# An antibody Fv against the helical face of MopA

Let's begin with the surface our binder covers. The target is the molybdenum-pterin-binding protein MopA, and the patch is mostly helix, with a little strand and loop along one edge. Glutamates cluster toward one side, arginines toward the other, and small alanines leave room for a partner to come close.

Here is the target: MTRTRHERPTFQLRLVADRDVVLGPGKIDLLAAIAREGSITAASRALNMSYKKAWQLIETMNRHFPSEVIATSTGGSTRGGAELTSLGEELLARYRAIERRLDPEACDDARALLALMAGEA

And here is our starting antibody Fv: VH: QVQLVQSGAEVKKPGASVKVSCKASGYTFTDYFINWMRQAPGQGLEWMGWIFSDDGLTTYADKFQGRVTFTLDTSISTAYMELSRLRSDDTAVYYCARPLLPYAPGTGFAIWGQGTLVTVSS VL: DVVMTQSPLSLPVTLGQPASISCRSSQSLLKYLGKTFLHWYLQKPGQSPQLLIYEASNRASGVPDRFSGSGSGTDFTLKISRVEAEDVGVYYCMQSERSPRTFGQGTKLEIK

Every structure and every effect on binding that we discuss is inferred by computation, not observed in an experiment. Residues are numbered sequentially along each chain, rather than by an antibody scheme. Each round mutates the baseline, the best design so far, and is judged against it.

## Heavy-chain loops and the strand edge

Round one is heavy-chain T59I, in CDR-H2, where the threonine just grazes target A35. Here T59I is predicted to lower binding sharply, and the baseline stays. We get no reliable structure of the complex. Isoleucine is larger and has no hydroxyl, so perhaps this spot needs something small and polar.

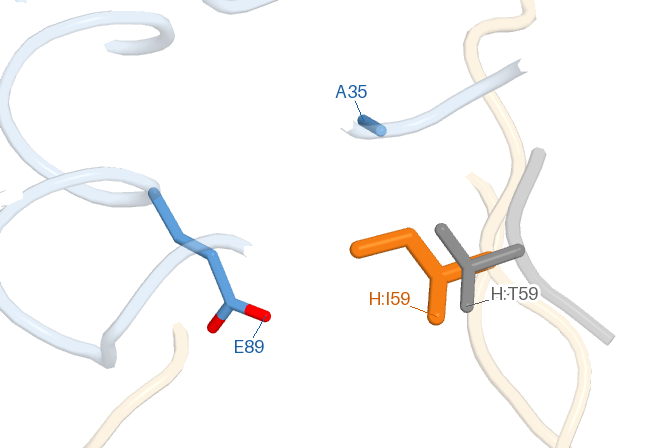
Heavy-chain T59I near target A35 and E89, with the old side chain gray, the new one orange and target residues blue. Each close-up shows one of several predicted models, with close polar atoms joined by dashes; a bond that most other predictions lack is treated as absent in the text.

Round two takes us to CDR-H3 with heavy-chain A104H. The alanine brushes target E90 and R94. The complex with the A104H variant is modelled as binding far less tightly than the baseline. Its geometry is uncertain, but a ring may simply not fit where a methyl group does.

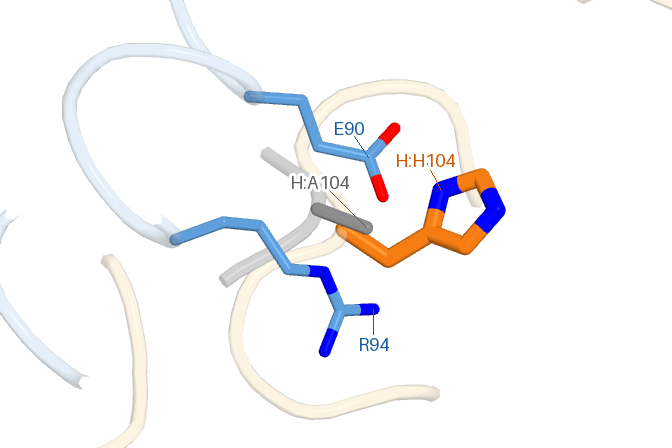
Heavy-chain A104H beside target E90 and R94.

Round three pairs heavy-chain F33R, in CDR-H1, with heavy-chain Y103F, in CDR-H3. The phenylalanine rests on target A93, and the tyrosine lies across target A93, R94 and A97. Under these mutations, predicted affinity moves steeply downward, with no dependable placement of the binder. A new positive charge near the target's arginines could be responsible, as could the missing hydroxyl. We can't separate them.

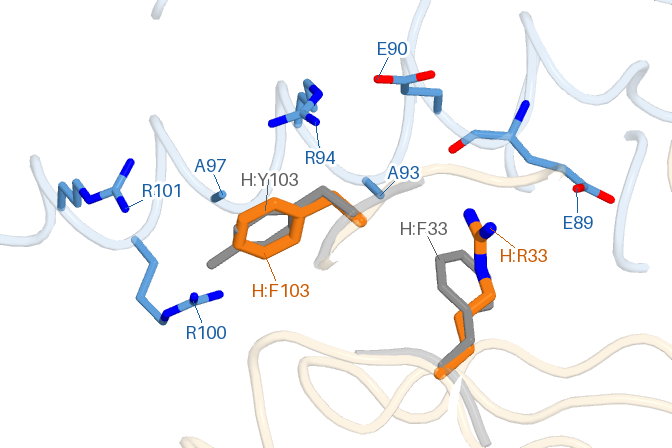
Heavy-chain F33R and Y103F, laid onto the earlier pose, near target A93, R94 and A97.

Round four is light-chain R98N, in CDR-L3. This arginine lies against target A71 and E83 on the strands and forms a salt bridge with the glutamate. Here R98N greatly lowers computed binding. The new contacts are unresolved, though a short, neutral asparagine would presumably give up both reach and charge attraction.

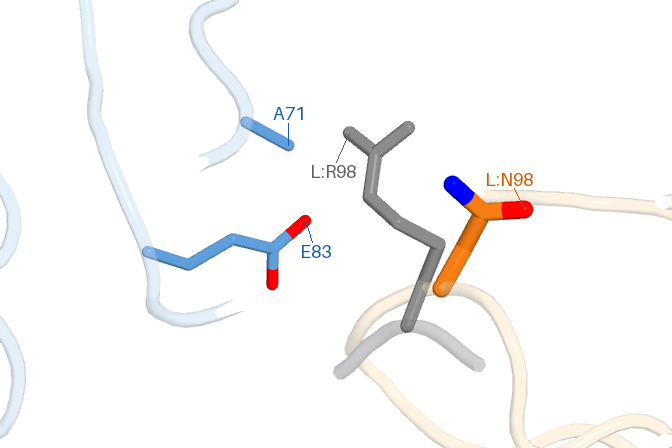
Light-chain R98N, laid onto the earlier pose, with target A71 and E83.

## The tip of CDR-H3

Round five combines heavy-chain A104S and G106S. The alanine lightly meets target E90 and R94, while the glycine skims target S86. This variant is expected to bind much less tightly than the baseline, and no trustworthy complex emerges. Both additions are small, which suggests little spare room or a sensitive loop shape, but either mutation could be the cause.

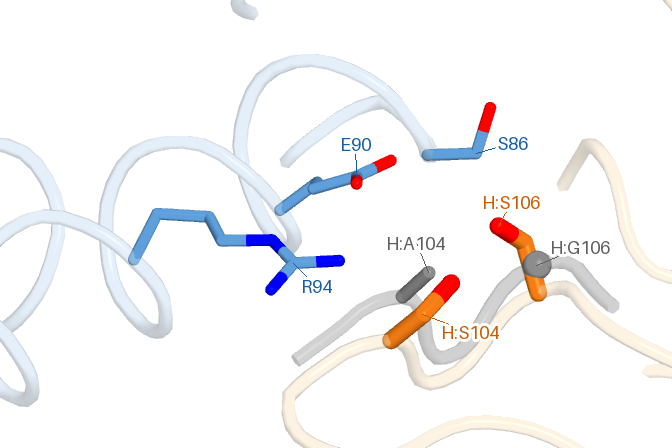
Heavy-chain A104S and G106S near target S86, E90 and R94.

Round six changes only that glycine beside target S86, with heavy-chain G106N. Under G106N, modelled affinity drops a long way. We have no firm structure to inspect. Still, a need for glycine's small size or backbone freedom would fit both variants that replace it.

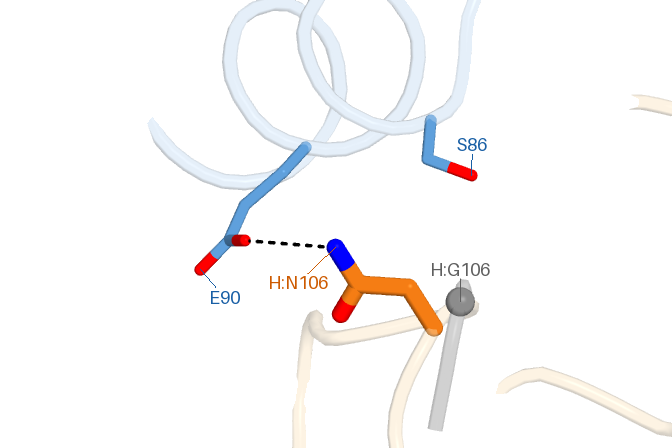
Heavy-chain G106N beside target S86 and E90.

Round seven is heavy-chain P105Y, replacing a proline that sits against target E89 and E90. Here P105Y is predicted to weaken binding severely, leaving the binder's position unclear. Proline restrains the backbone, so a bulky tyrosine may both reshape the loop and crowd the helix. Our baseline is still the starting design.

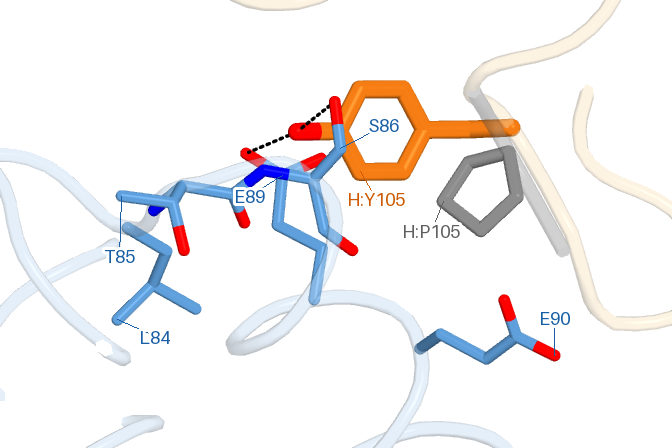
Heavy-chain P105Y with target S86, E89 and E90.

## CDR-H2 and CDR-L1

Round eight is heavy-chain F52H, in CDR-H2, where the phenylalanine leans on target A93. The complex with the F52H variant is predicted to bind more tightly than the baseline, so we carry it forward. The histidine keeps the contact with target A93 and also reaches target R96. A smaller, more polar ring plausibly suits this border between an alanine and a charged residue.

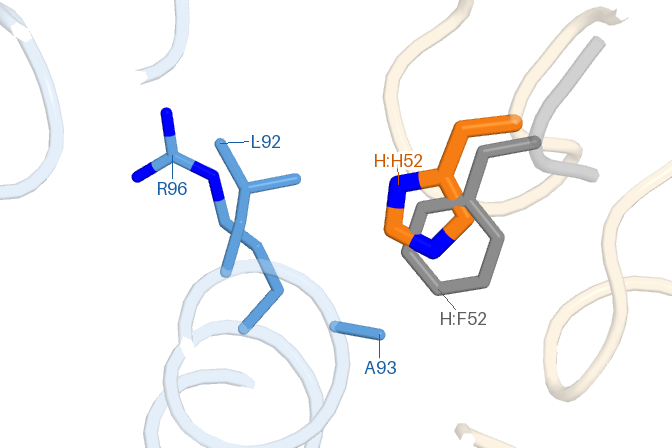
Heavy-chain F52H with target L92, A93 and R96.

Round nine brings together heavy-chain D55Y, in CDR-H2, and light-chain Y32N, in CDR-L1. The aspartate makes a salt bridge with target R96. The tyrosine covers target P66, S86 and L87 and hydrogen-bonds to target E90. Under this pair, computed affinity moves far downward, and the complex can't be placed reliably. Both a charge pair and an aromatic contact are probably lost, and we can't apportion the damage.

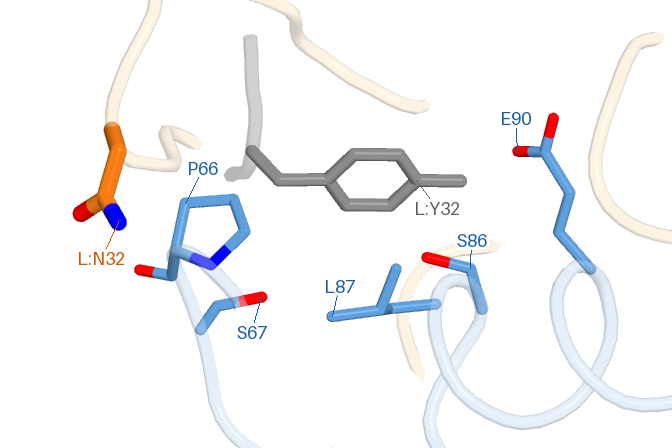
Light-chain Y32N, laid onto the earlier pose, near target P66, S86, L87 and E90.

Round ten is heavy-chain D55W alone, again replacing the partner of target R96. Here D55W lowers expected binding by a wide margin. No convincing arrangement comes out, but both variants at this position trade an acid for a large ring, so lost charge or added bulk is a reasonable explanation.

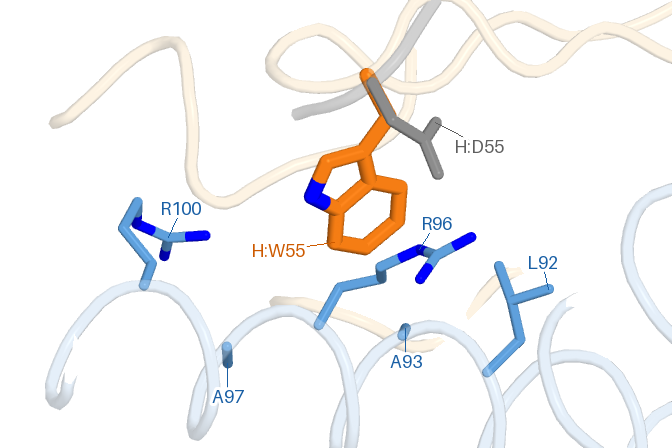
Heavy-chain D55W, laid onto the earlier pose, near target A93, R96 and R100.

Round eleven is heavy-chain L57I, also in CDR-H2. The leucine nestles against target A32, A35 and L92. The L57I variant is modelled as binding far less tightly than the baseline, with no reliable contacts to tell us why. These side chains are isomers, so I suspect shape: isoleucine branches closer to the backbone and may fit this hydrophobic patch poorly.

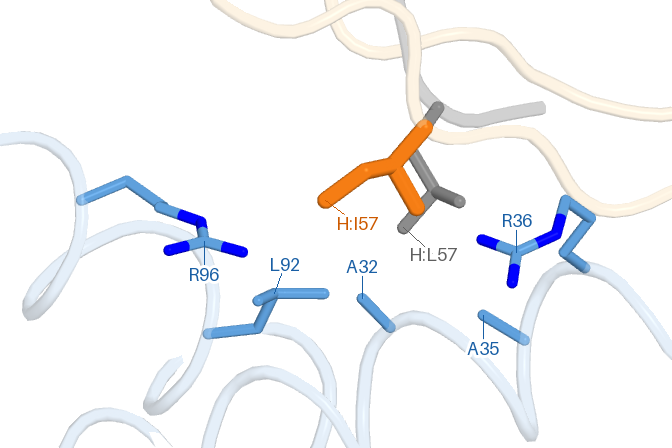
Heavy-chain L57I among target A32, A35 and L92.

Round twelve joins heavy-chain T58Y with light-chain Y32M. The CDR-H2 threonine only grazes target A35 and R36, and the tyrosine, as before, meets target P66, S86, L87 and E90. Under these mutations, predicted affinity falls steeply, and the structure is uncertain. Methionine offers neither ring nor hydroxyl, though the extra bulk on the heavy chain could matter just as much.

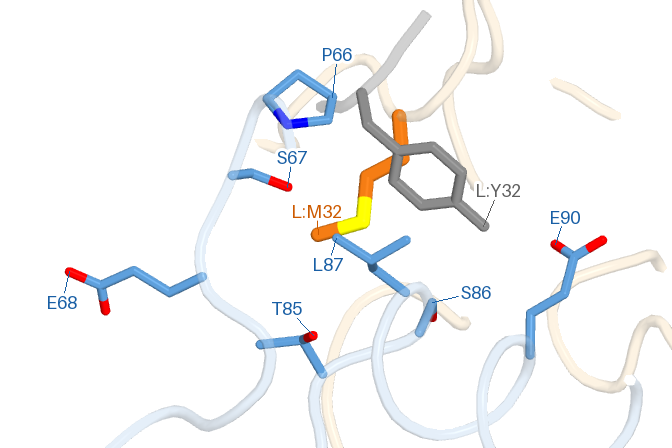
Light-chain Y32M near target P66, S86, L87 and E90.

Round thirteen changes that same tyrosine by itself, with light-chain Y32R. Here Y32R strongly reduces computed binding. You could imagine arginine pairing with target E90, but we get no credible complex to support that. All three replacements are consistent with a site that prefers a flat ring tipped by a hydroxyl.

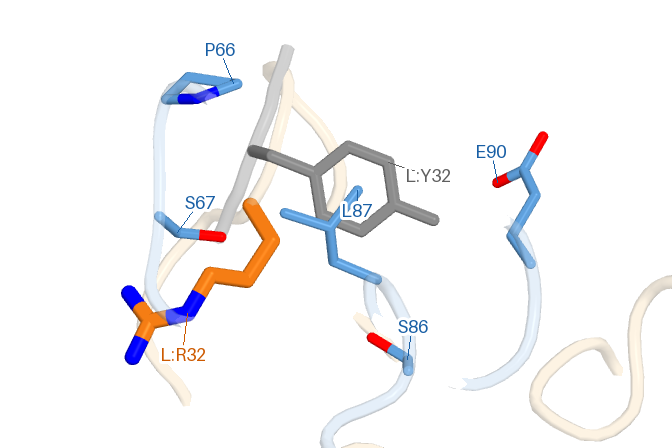
Light-chain Y32R, laid onto the earlier pose, with target P66, S86, L87 and E90.

## The charged flanks

Round fourteen is heavy-chain S53V with D54L, both in CDR-H2. The serine has no consistent contact with the target, and the aspartate forms a salt bridge with target R100. The complex with this variant is predicted to bind more tightly than the baseline, and both mutations join F52H.

The valine likewise makes no lasting contact. The leucine lies against target R96 and R100, and heavy-chain T30 gains a hydrogen bond to target R100. Remember that arginine has a hydrocarbon stem beneath its charge, and covering those stems may repay the lost salt bridge. The valine might also help shape the loop, so the credit belongs to the pair.

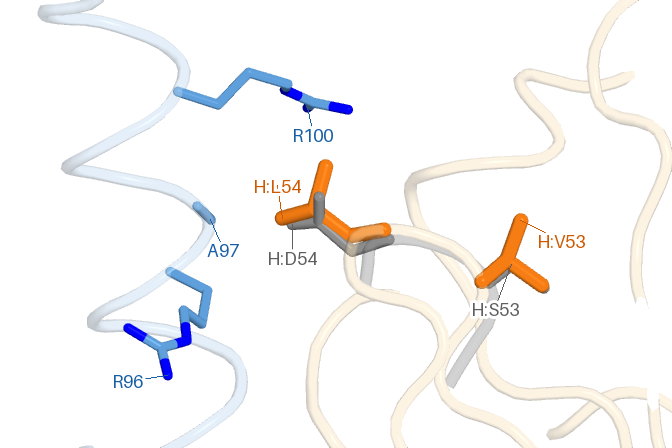
Heavy-chain S53V and D54L with target R96, A97 and R100.

Round fifteen is light-chain P100R, in CDR-L3, where the proline makes only glancing contact with target E83. Under P100R, the predicted affinity of this binder moves upward, and we keep the mutation.

The arginine lies along target E83, forming a salt bridge and a backbone hydrogen bond with it. Next door, light-chain S99 gains a backbone-to-backbone hydrogen bond with target L84 and a hydrogen bond to target E89. Meanwhile, heavy-chain D31 loses its salt bridge with target R100, and heavy-chain F33 and H52 lose their packing against target A93. The gains around CDR-L3 apparently outweigh those losses.

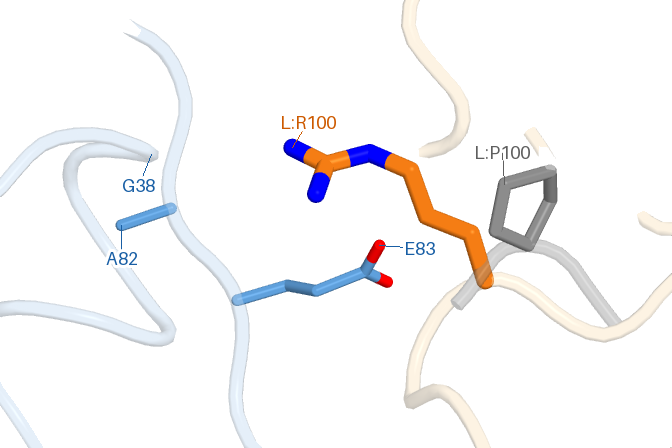
Light-chain P100R near target G38, A82 and E83.

## The whole interface

Our best design carries heavy-chain F52H, S53V and D54L together with light-chain P100R, and its predicted binding is far better than that of the start.

Here is its sequence: VH: QVQLVQSGAEVKKPGASVKVSCKASGYTFTDYFINWMRQAPGQGLEWMGWIHVLDGLTTYADKFQGRVTFTLDTSISTAYMELSRLRSDDTAVYYCARPLLPYAPGTGFAIWGQGTLVTVSS VL: DVVMTQSPLSLPVTLGQPASISCRSSQSLLKYLGKTFLHWYLQKPGQSPQLLIYEASNRASGVPDRFSGSGSGTDFTLKISRVEAEDVGVYYCMQSERSRRTFGQGTKLEIK

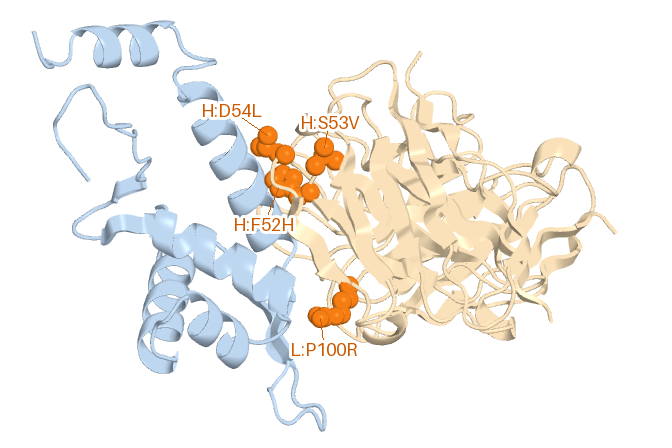
The final complex, with the target pale blue, the binder pale orange and side chains that differ from the start as orange spheres.

So what does MopA want from a binder? On its acidic side, the predictions favor positive charge and hydrogen bonds from CDR-L3. Light-chain R100 pairs with target E83, and light-chain R101 with target E89. Light-chain R98 supplies a long side chain over the strands, while light-chain E97 and S99 bond to the target's backbone. Nearby, tyrosine is the favored residue at light-chain position 32.

Along the helices, they favor a mixture of packing and polarity: histidine at heavy-chain 52, leucine at 54 alongside valine at 53, and aspartate at 55 to meet target R96. Heavy-chain L57 fits the hydrophobic patch and heavy-chain Y103 spans the helix. Heavy-chain W50 hydrogen-bonds to target E89, and heavy-chain T59 to the backbone of target A35.

The predictions argue against large rings at heavy-chain 55, isoleucine at heavy-chain 57 or 59, and added bulk at the compact alanine, proline and glycine of heavy-chain 104 to 106. On this surface, a residue that scarcely touches the target may still have very little freedom to change.